Point mutations in a minibinder against bacterial thymidylate kinase

Target, bacterial thymidylate kinase: MTKPNKFIVIEGLDGSGKSTQLKLITAHLQNAGIKYQHIHFPVMGEGYYGQLTAEFLRGDLGALDQVHPKIAALIFAGNRVEHLEQINQWLADGYVVIADRYVNSNIAFQCAKFDNQTEKDTLKKWILEFEYEFNLLPRPASSLFLDVPFASIKKSLTNQREGDDRAYLQGKSDIHEDSLDLQEKVRQEYLQMVKEQPDFHLIKCSDEKGNYLPPEQIHAEIKARFDQLNEG

Starting binder: SNMTEAEIRKEIEERVVKIKKLLVELQEAGKNKGDGKIIAKLAKDLKDIIKRILGKEIVTEQDLKQIRLMQKRVQDFLDDLLK

Modelled complex:
Amino acid sequence: MTKPNKFIVIEGLDGSGKSTQLKLITAHLQNAGIKYQHIHFPVMGEGYYGQLTAEFLRGDLGALDQVHPKIAALIFAGNRVEHLEQINQWLADGYVVIADRYVNSNIAFQCAKFDNQTEKDTLKKWILEFEYEFNLLPRPASSLFLDVPFASIKKSLTNQREGDDRAYLQGKSDIHEDSLDLQEKVRQEYLQMVKEQPDFHLIKCSDEKGNYLPPEQIHAEIKARFDQLNEG
Amino acid sequence: SNMTEAEIRKEIEERVVKIKKLLVELQEAGKNKGDGKIIAKLAKDLKDIIKRILGKEIVTEQDLKQIRLMQKRVQDFLDDLLK
Repeated sequence: MTKPNKFIVIEGLDGSGKSTQLKLITAHLQNAGIKYQHIHFPVMGEGYYGQLTAEFLRGDLGALDQVHPKIAALIFAGNRVEHLEQINQWLADGYVVIADRYVNSNIAFQCAKFDNQTEKDTLKKWILEFEYEFNLLPRPASSLFLDVPFASIKKSLTNQREGDDRAYLQGKSDIHEDSLDLQEKVRQEYLQMVKEQPDFHLIKCSDEKGNYLPPEQIHAEIKARFDQLNEG
Repeated sequence: SNMTEAEIRKEIEERVVKIKKLLVELQEAGKNKGDGKIIAKLAKDLKDIIKRILGKEIVTEQDLKQIRLMQKRVQDFLDDLLK
């Protein structure tokens, strides 16, 4: 058997503190002299599917309920395919590769749009087969879900509506972000996947009262997962 | 369980005929929906994969597996659009 790849995925709702944790782990890798690359999905503003993703998220293809979830899944999957060769090259070159969102984001967001569990299960299977078996995306060695209770997410989303990383909106609203109902359902889909997928690990980001844990404490748990990957 | 290269190529060619018919139906089903642009792109991408496989000097069992999955995926998608 070849050595396991060094591909790790970080998942989380907007407002979960994911960007803070990505800064902390990349600083750690740099300070340890570990070569790494990171990529944030969706990758906006390049390639055919990057343009379609931006159009979809700002509502140019229709409101949330006017684009079939399988069509949205194809857009995000295509965006990943456009970066497949880059990721494979980084892994072949021995980099630790960090993806900020990956296939599980597609499952979580698109399945959250159904109420019927049979439809969710059918779509989940379809997405997994399409991205991993047909598109041949590399499978991560480990994926981490940064979990925060929805009440904390709701407050954070309200406070984080501005920034340079929002240029893809061209002055419009992101249709996923505008639906708090969708975001709560997305969290539930992530929690279900943590139960189902052995390599998808929950990172608890709140205390028993629902307050965010100190960033350094969350980082220590994430760092431990990265250290396990590099020891293997 | 191992198929000859000739048997693999024959099955690929038979399935490609069926896939091309399904892609025509898929594009027709998508014309009156906001998804037509994306469906057209999917159809083009799948046709490009077919062209690459049929253009190979030697086809493999993995190529056949990919064609079998393509047929299943296109049929499943068409069925969803026609609901």

All structures and outcomes here come from computational predictions of the binding interface, not from measurements.

1. Problem: L46K puts a lysine in the binder's second helix. How does it compare with the starting design, the first incumbent? Solution: It comes out behind in the prediction. L46 rests against target F134, whereas the lysine cannot be placed with confidence. A charged side chain is probably a poor substitute for leucine beside this aromatic ring.

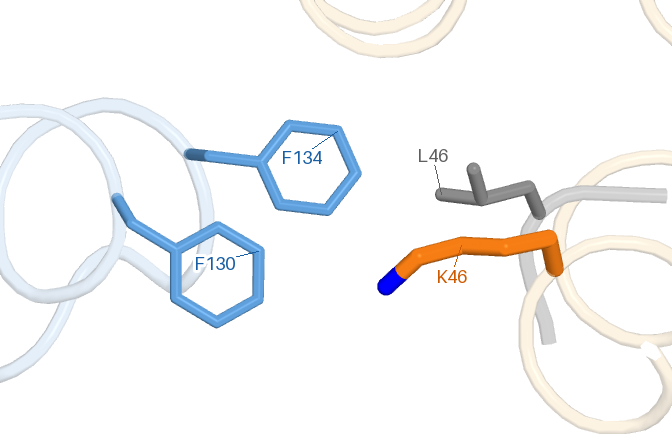
L46K near target F130 and F134, with the old side chain gray, the new one orange and target residues blue. Here and below, any dashes link polar atoms that lie close in one sampled model; the discussion ignores those that don't recur across predictions.

2. Problem: What does L69P do in the binder's third helix? Solution: This mutant falls behind in the prediction. L69 lies against target E133, while the proline's position is uncertain. Proline lacks the backbone hydrogen that helical hydrogen bonding needs, so it may disturb the helix.

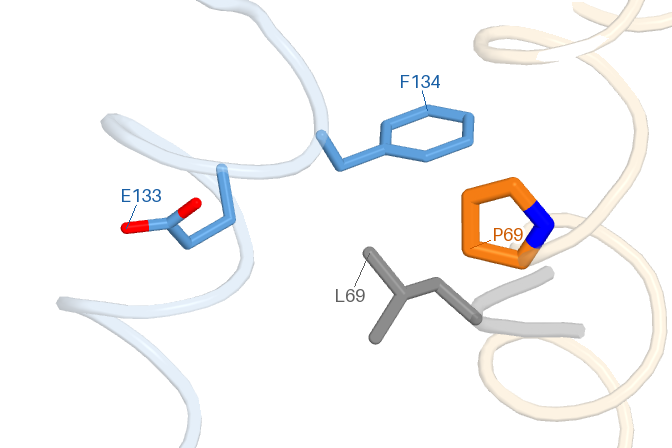
L69P beside target E133 and F134.

3. Problem: One turn further along, R73H replaces arginine with histidine. How does it fare? Solution: It comes out far ahead in the prediction and becomes the incumbent. Arginine touches target W126 and forms a salt bridge with target E129. Histidine still touches both, trades the salt bridge for a hydrogen bond and also meets target F130. A shorter side chain may fit this largely aromatic patch more comfortably.

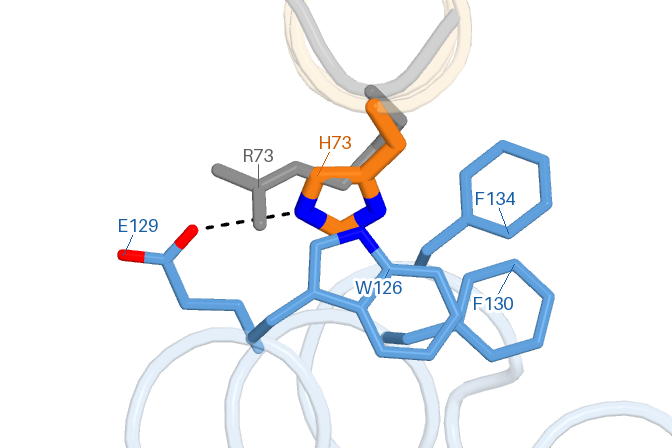
R73H with target W126, E129, F130 and F134.

4. Problem: With H73 in place, what follows from L46V in the second helix? Solution: The prediction puts it behind the incumbent. Leucine reaches target F134, but valine makes no consistent contact, and binder H73 loses its hydrogen bond to target E129. Being nonpolar seems insufficient here without leucine's length.

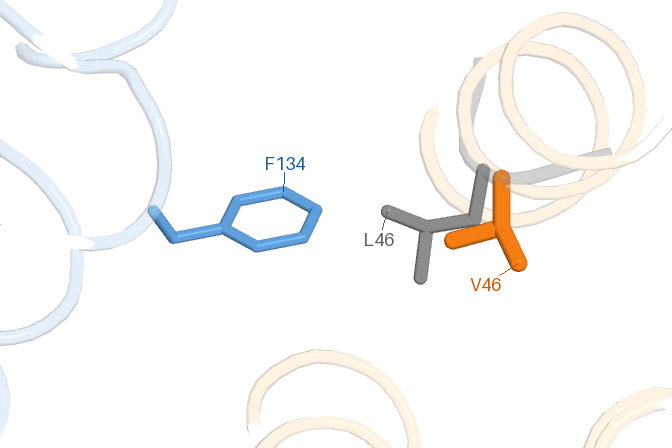
L46V next to target F134.

5. Problem: I38Y brings an aromatic ring into the second helix. Where does it rank? Solution: It lands behind in the prediction. Tyrosine keeps isoleucine's contacts with target L52, I71 and I75 and adds target Y49 and L74. Binder D76 and D80 gain contacts too, but binder K37 loses target L52, and binder L42 loses target L74. The ring may win its extra contacts by crowding its neighbors.

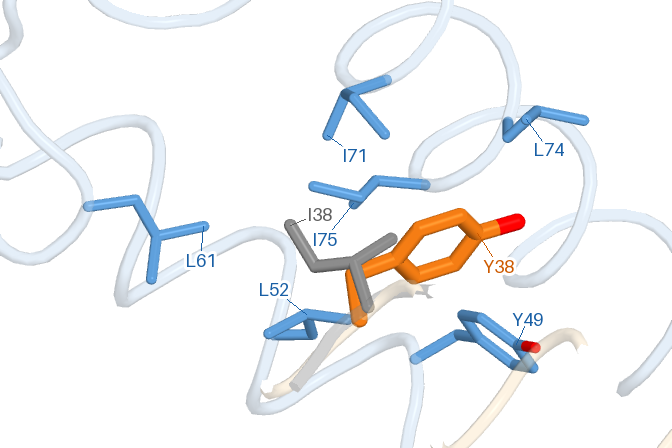
I38Y among target Y49, L52, L61, I71, L74 and I75.

6. Problem: K41E reverses a charge on the second helix. What is the result? Solution: The mutant comes out behind in the prediction. Both lysine and glutamate lie against target Y48 and Y49, so the contacts do not explain the difference. A negative charge may be less welcome on a stretch of the target that includes E55.

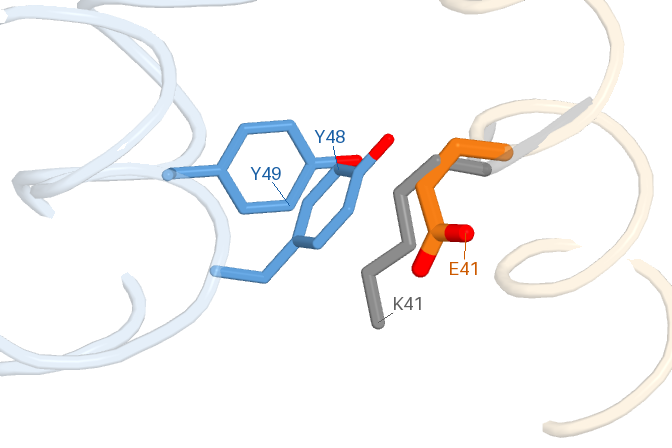
K41E beside target Y48 and Y49.

7. Problem: M70I exchanges one nonpolar residue for another in the third helix. Does it matter? Solution: It drops far behind in the prediction. Either residue touches target F134, but with isoleucine, binder Q66 loses that ring and binder H73 loses its hydrogen bond to target E129. Branching near the backbone may prevent a fit that flexible methionine allows.

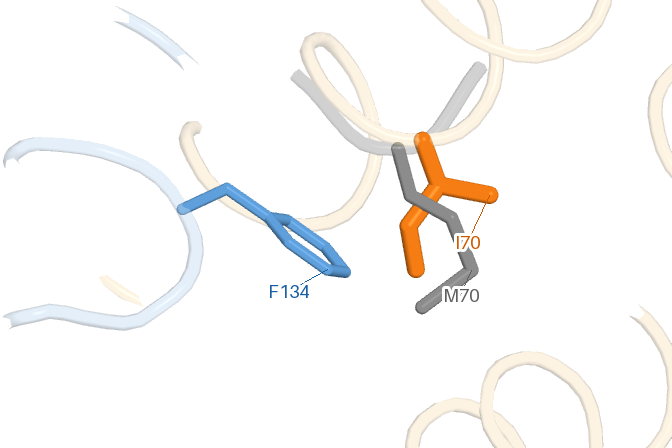
M70I next to target F134.

8. Problem: What happens when D35A removes an acidic group early in the second helix? Solution: It comes out about level in the prediction, and the incumbent stays. Aspartate sits against target I71, which alanine only grazes. Neither the charge nor this contact appears to contribute much.

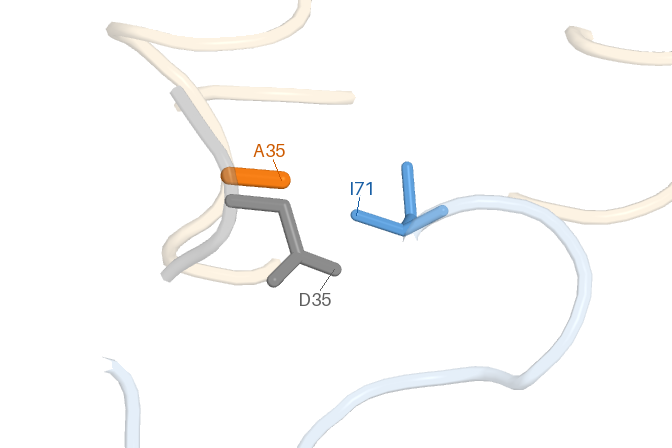
D35A near target I71.

9. Problem: Later in that helix, D45M replaces aspartate with methionine. How does it compare? Solution: The prediction leaves it far behind. A hydrogen bond to target Y49 gives way to simple packing, while binder K41 loses that tyrosine and binder K37 loses target L52. The short polar side chain probably helps hold this part of the helix in position.

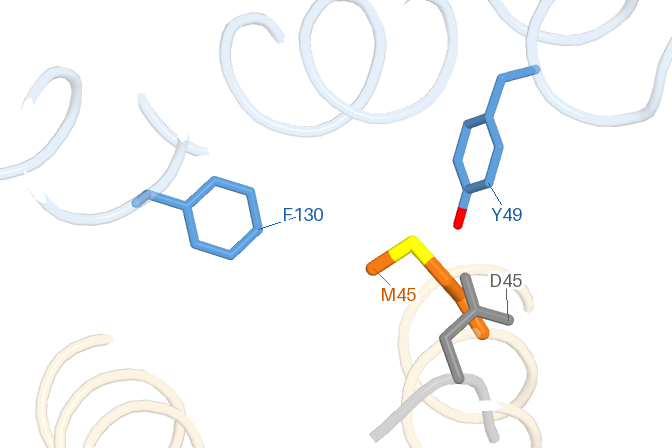
D45M with target Y49 and F130.

10. Problem: K41Y swaps a second-helix lysine for tyrosine. What is the effect? Solution: It finishes behind in the prediction. Lysine spans target Y48 and Y49, whereas tyrosine meets target Y48 and L52. Binder I38 gains target L61 and binder D45 packs against target Y49, but these additions do not compensate. Lysine's flexibility or positive charge may suit the site better.

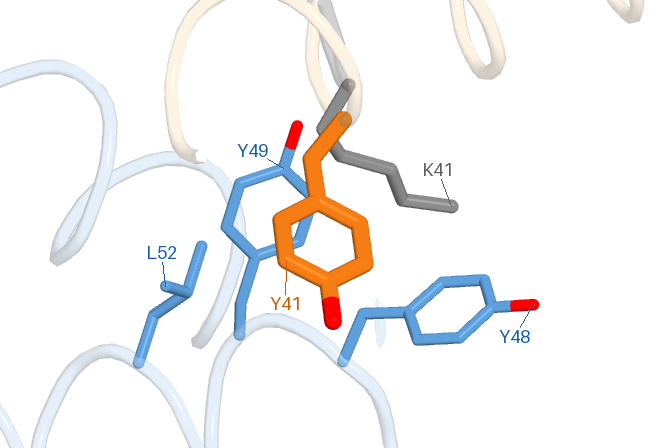
K41Y among target Y48, Y49 and L52.

11. Problem: How does K41D, a short acidic residue at the same position, perform? Solution: This mutant comes out far behind in the prediction. Aspartate touches and hydrogen-bonds to target Y48 but loses target Y49. Binder K37 also bonds to target Y48, giving up its contact with target L52 and its salt bridge with target E55. That rearrangement may be why aspartate costs more than glutamate.

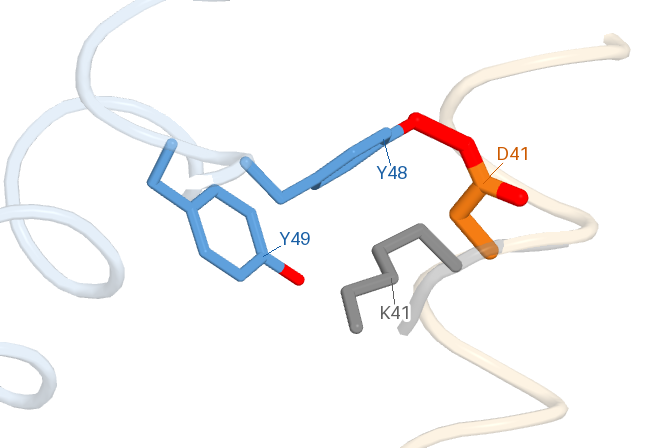
K41D beside target Y48 and Y49.

12. Problem: I38M puts an unbranched nonpolar chain in the second helix. Where does it land? Solution: It falls behind the incumbent in the prediction. Methionine touches target L52, I71 and I75 just as isoleucine does, and binder D80 gains packing against target K70. The contacts offer no explanation, though isoleucine's compact shape may fit more snugly.

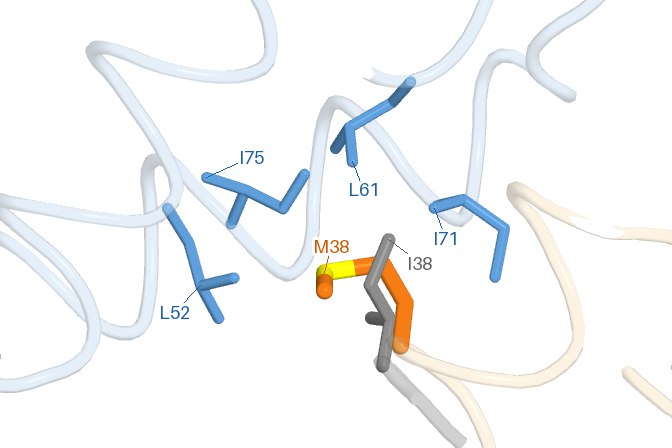
I38M among target L52, L61, I71 and I75.

13. Problem: What does H73D do to the incumbent's standing by changing its third-helix histidine? Solution: The two run about even in the prediction, so H73 stays. Histidine's packing and its bond to target E129 give way to a hydrogen bond with target W126. Aspartate sits near the like charge of E129, which loses its salt bridge with binder K72. The tie suggests that histidine's advantage over arginine owes more to compactness than to its ring.

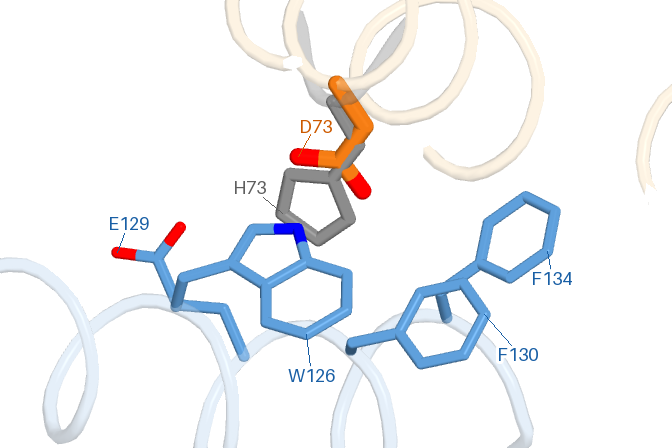
H73D with target W126, E129, F130 and F134.

14. Problem: M70F introduces an aromatic ring on the third helix. How does it fare? Solution: It ends up far behind in the prediction. Like methionine, phenylalanine touches target F134, and binder H73 gains a hydrogen bond to the backbone of target W126. However, binder L69 loses target F134 and binder I38 loses target L52. As with isoleucine, a stiffer side chain may unsettle the surrounding fit.

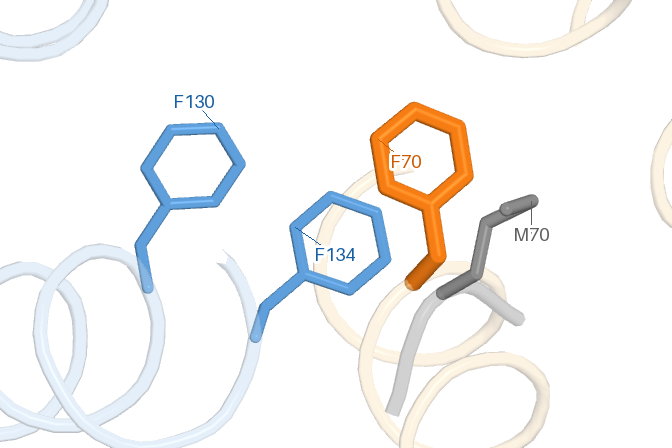
M70F near target F130 and F134.

15. Problem: What comes of D35M, a longer nonpolar residue early in the second helix? Solution: The prediction is essentially unchanged, and D35 is retained. Methionine touches target I71 as aspartate does, while binder I38 loses that contact. Together with the alanine mutant, this suggests a tolerant position.

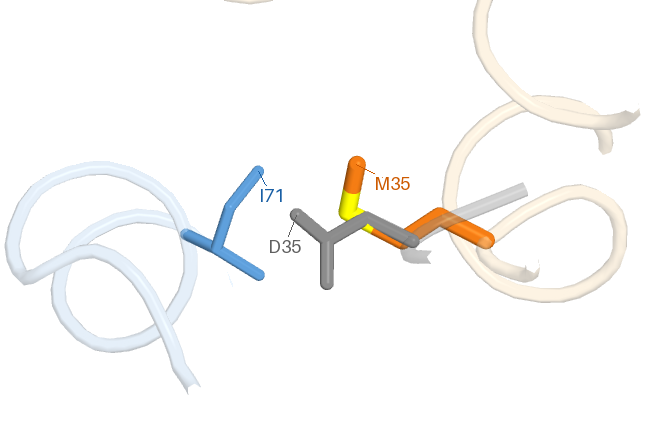
D35M near target I71.

16. Problem: L42Y replaces leucine with tyrosine midway along the second helix. What is the outcome? Solution: It comes out ahead in the prediction, making R73H+L42Y the incumbent. Tyrosine keeps leucine's contact with target L74 and extends to target F130, while binder H73 gains a backbone hydrogen bond with target W126. The ring probably fills nonpolar space that leucine leaves open.

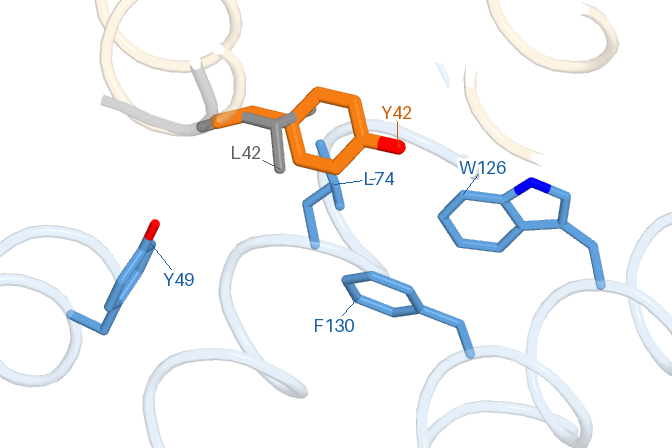
L42Y among target Y49, L74, W126 and F130.

17. Problem: F77I trades a third-helix ring for a smaller branched chain. How does it compare? Solution: The mutant moves ahead in the prediction, and F77I joins the incumbent. Both residues touch target K70 and L74, but isoleucine meets target W126 instead of I71. Binder I38, D45 and L69 gain packing against target L61, Y49 and E129 respectively, although the backbone hydrogen bond between binder H73 and target W126 disappears. Less bulk may let both helices settle more closely.

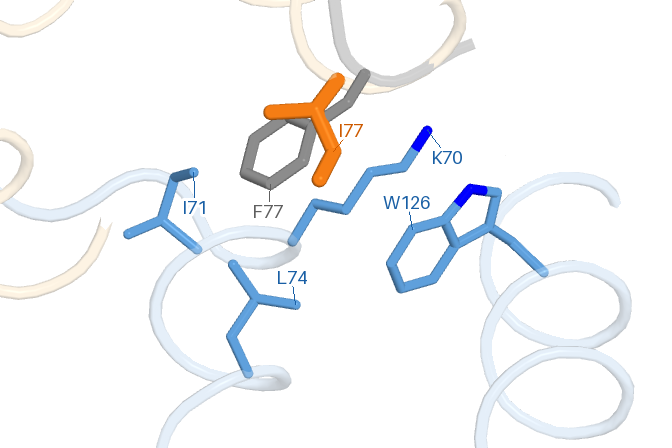
F77I among target K70, I71, L74 and W126.

18. Problem: G34L adds a side chain near the start of the second helix. What changes? Solution: It comes out about level in the prediction and is not carried forward. Leucine rests on target L61, which glycine scarcely reaches, and binder D35 and L81 pick up target V67 and I71 respectively. Extra contact at this edge seems to add little.

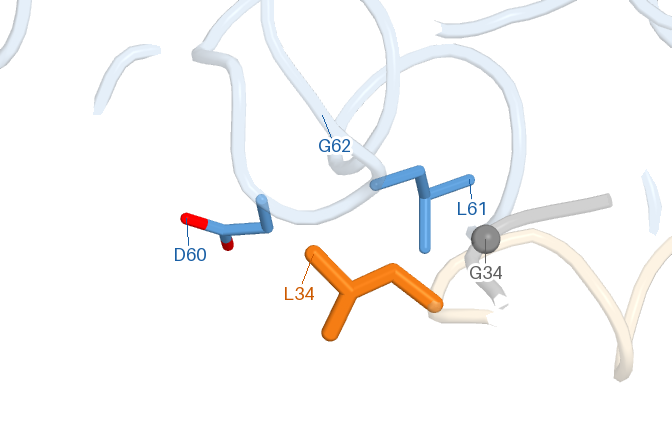
G34L beside target D60, L61 and G62.

The best design overall is L42Y+R73H+F77I, which comes out far ahead of the start in the prediction and has a confidently modelled interface: SNMTEAEIRKEIEERVVKIKKLLVELQEAGKNKGDGKIIAKYAKDLKDIIKRILGKEIVTEQDLKQIRLMQKHVQDILDDLLK

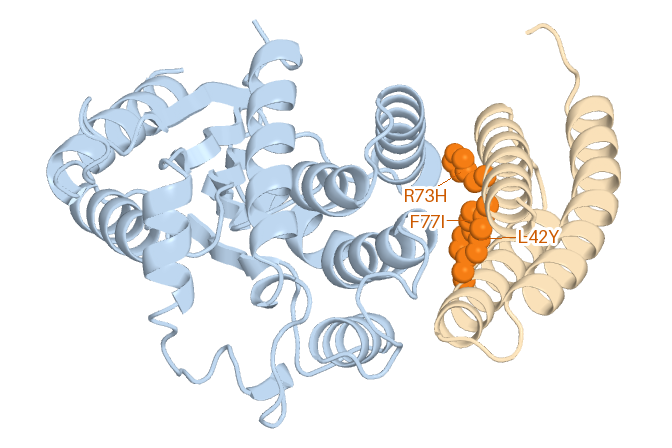
The final complex, with the target pale blue, the binder pale orange and side chains that differ from the start as orange spheres.

Against this target, the predictions favor two helices covering the nonpolar surface formed by target I71, L74, I75, W126, F130 and F134, with each side chain sized to its site. Among the binder residues tried, that means isoleucine at 38 and 77, tyrosine at 42 to span target L74 and F130, and leucine at 46 and flexible methionine at 70 against target F134. Binder position 73 favors something shorter than arginine, with histidine and aspartate about equal.

Around this core, the predictions favor binder D45 hydrogen-bonded to target Y49 and binder K41 lying across target Y48 and Y49. The best design also pairs binder K37, K65, K72 and D80 with the opposite charges of target E55, E133, E129 and K70 respectively, though no mutant tests these salt bridges directly. Binder positions 34 and 35 appear tolerant.

In the binder, the predictions disfavor proline at 69, lysine or valine at 46, acidic residues or tyrosine at 41, and tyrosine or methionine at 38. The largest predicted penalties come from aspartate at 41, methionine at 45, and isoleucine or phenylalanine at 70. Each of these still touches the target but costs other binder residues their contacts, so a side chain is best judged together with its effect on the rest of the interface.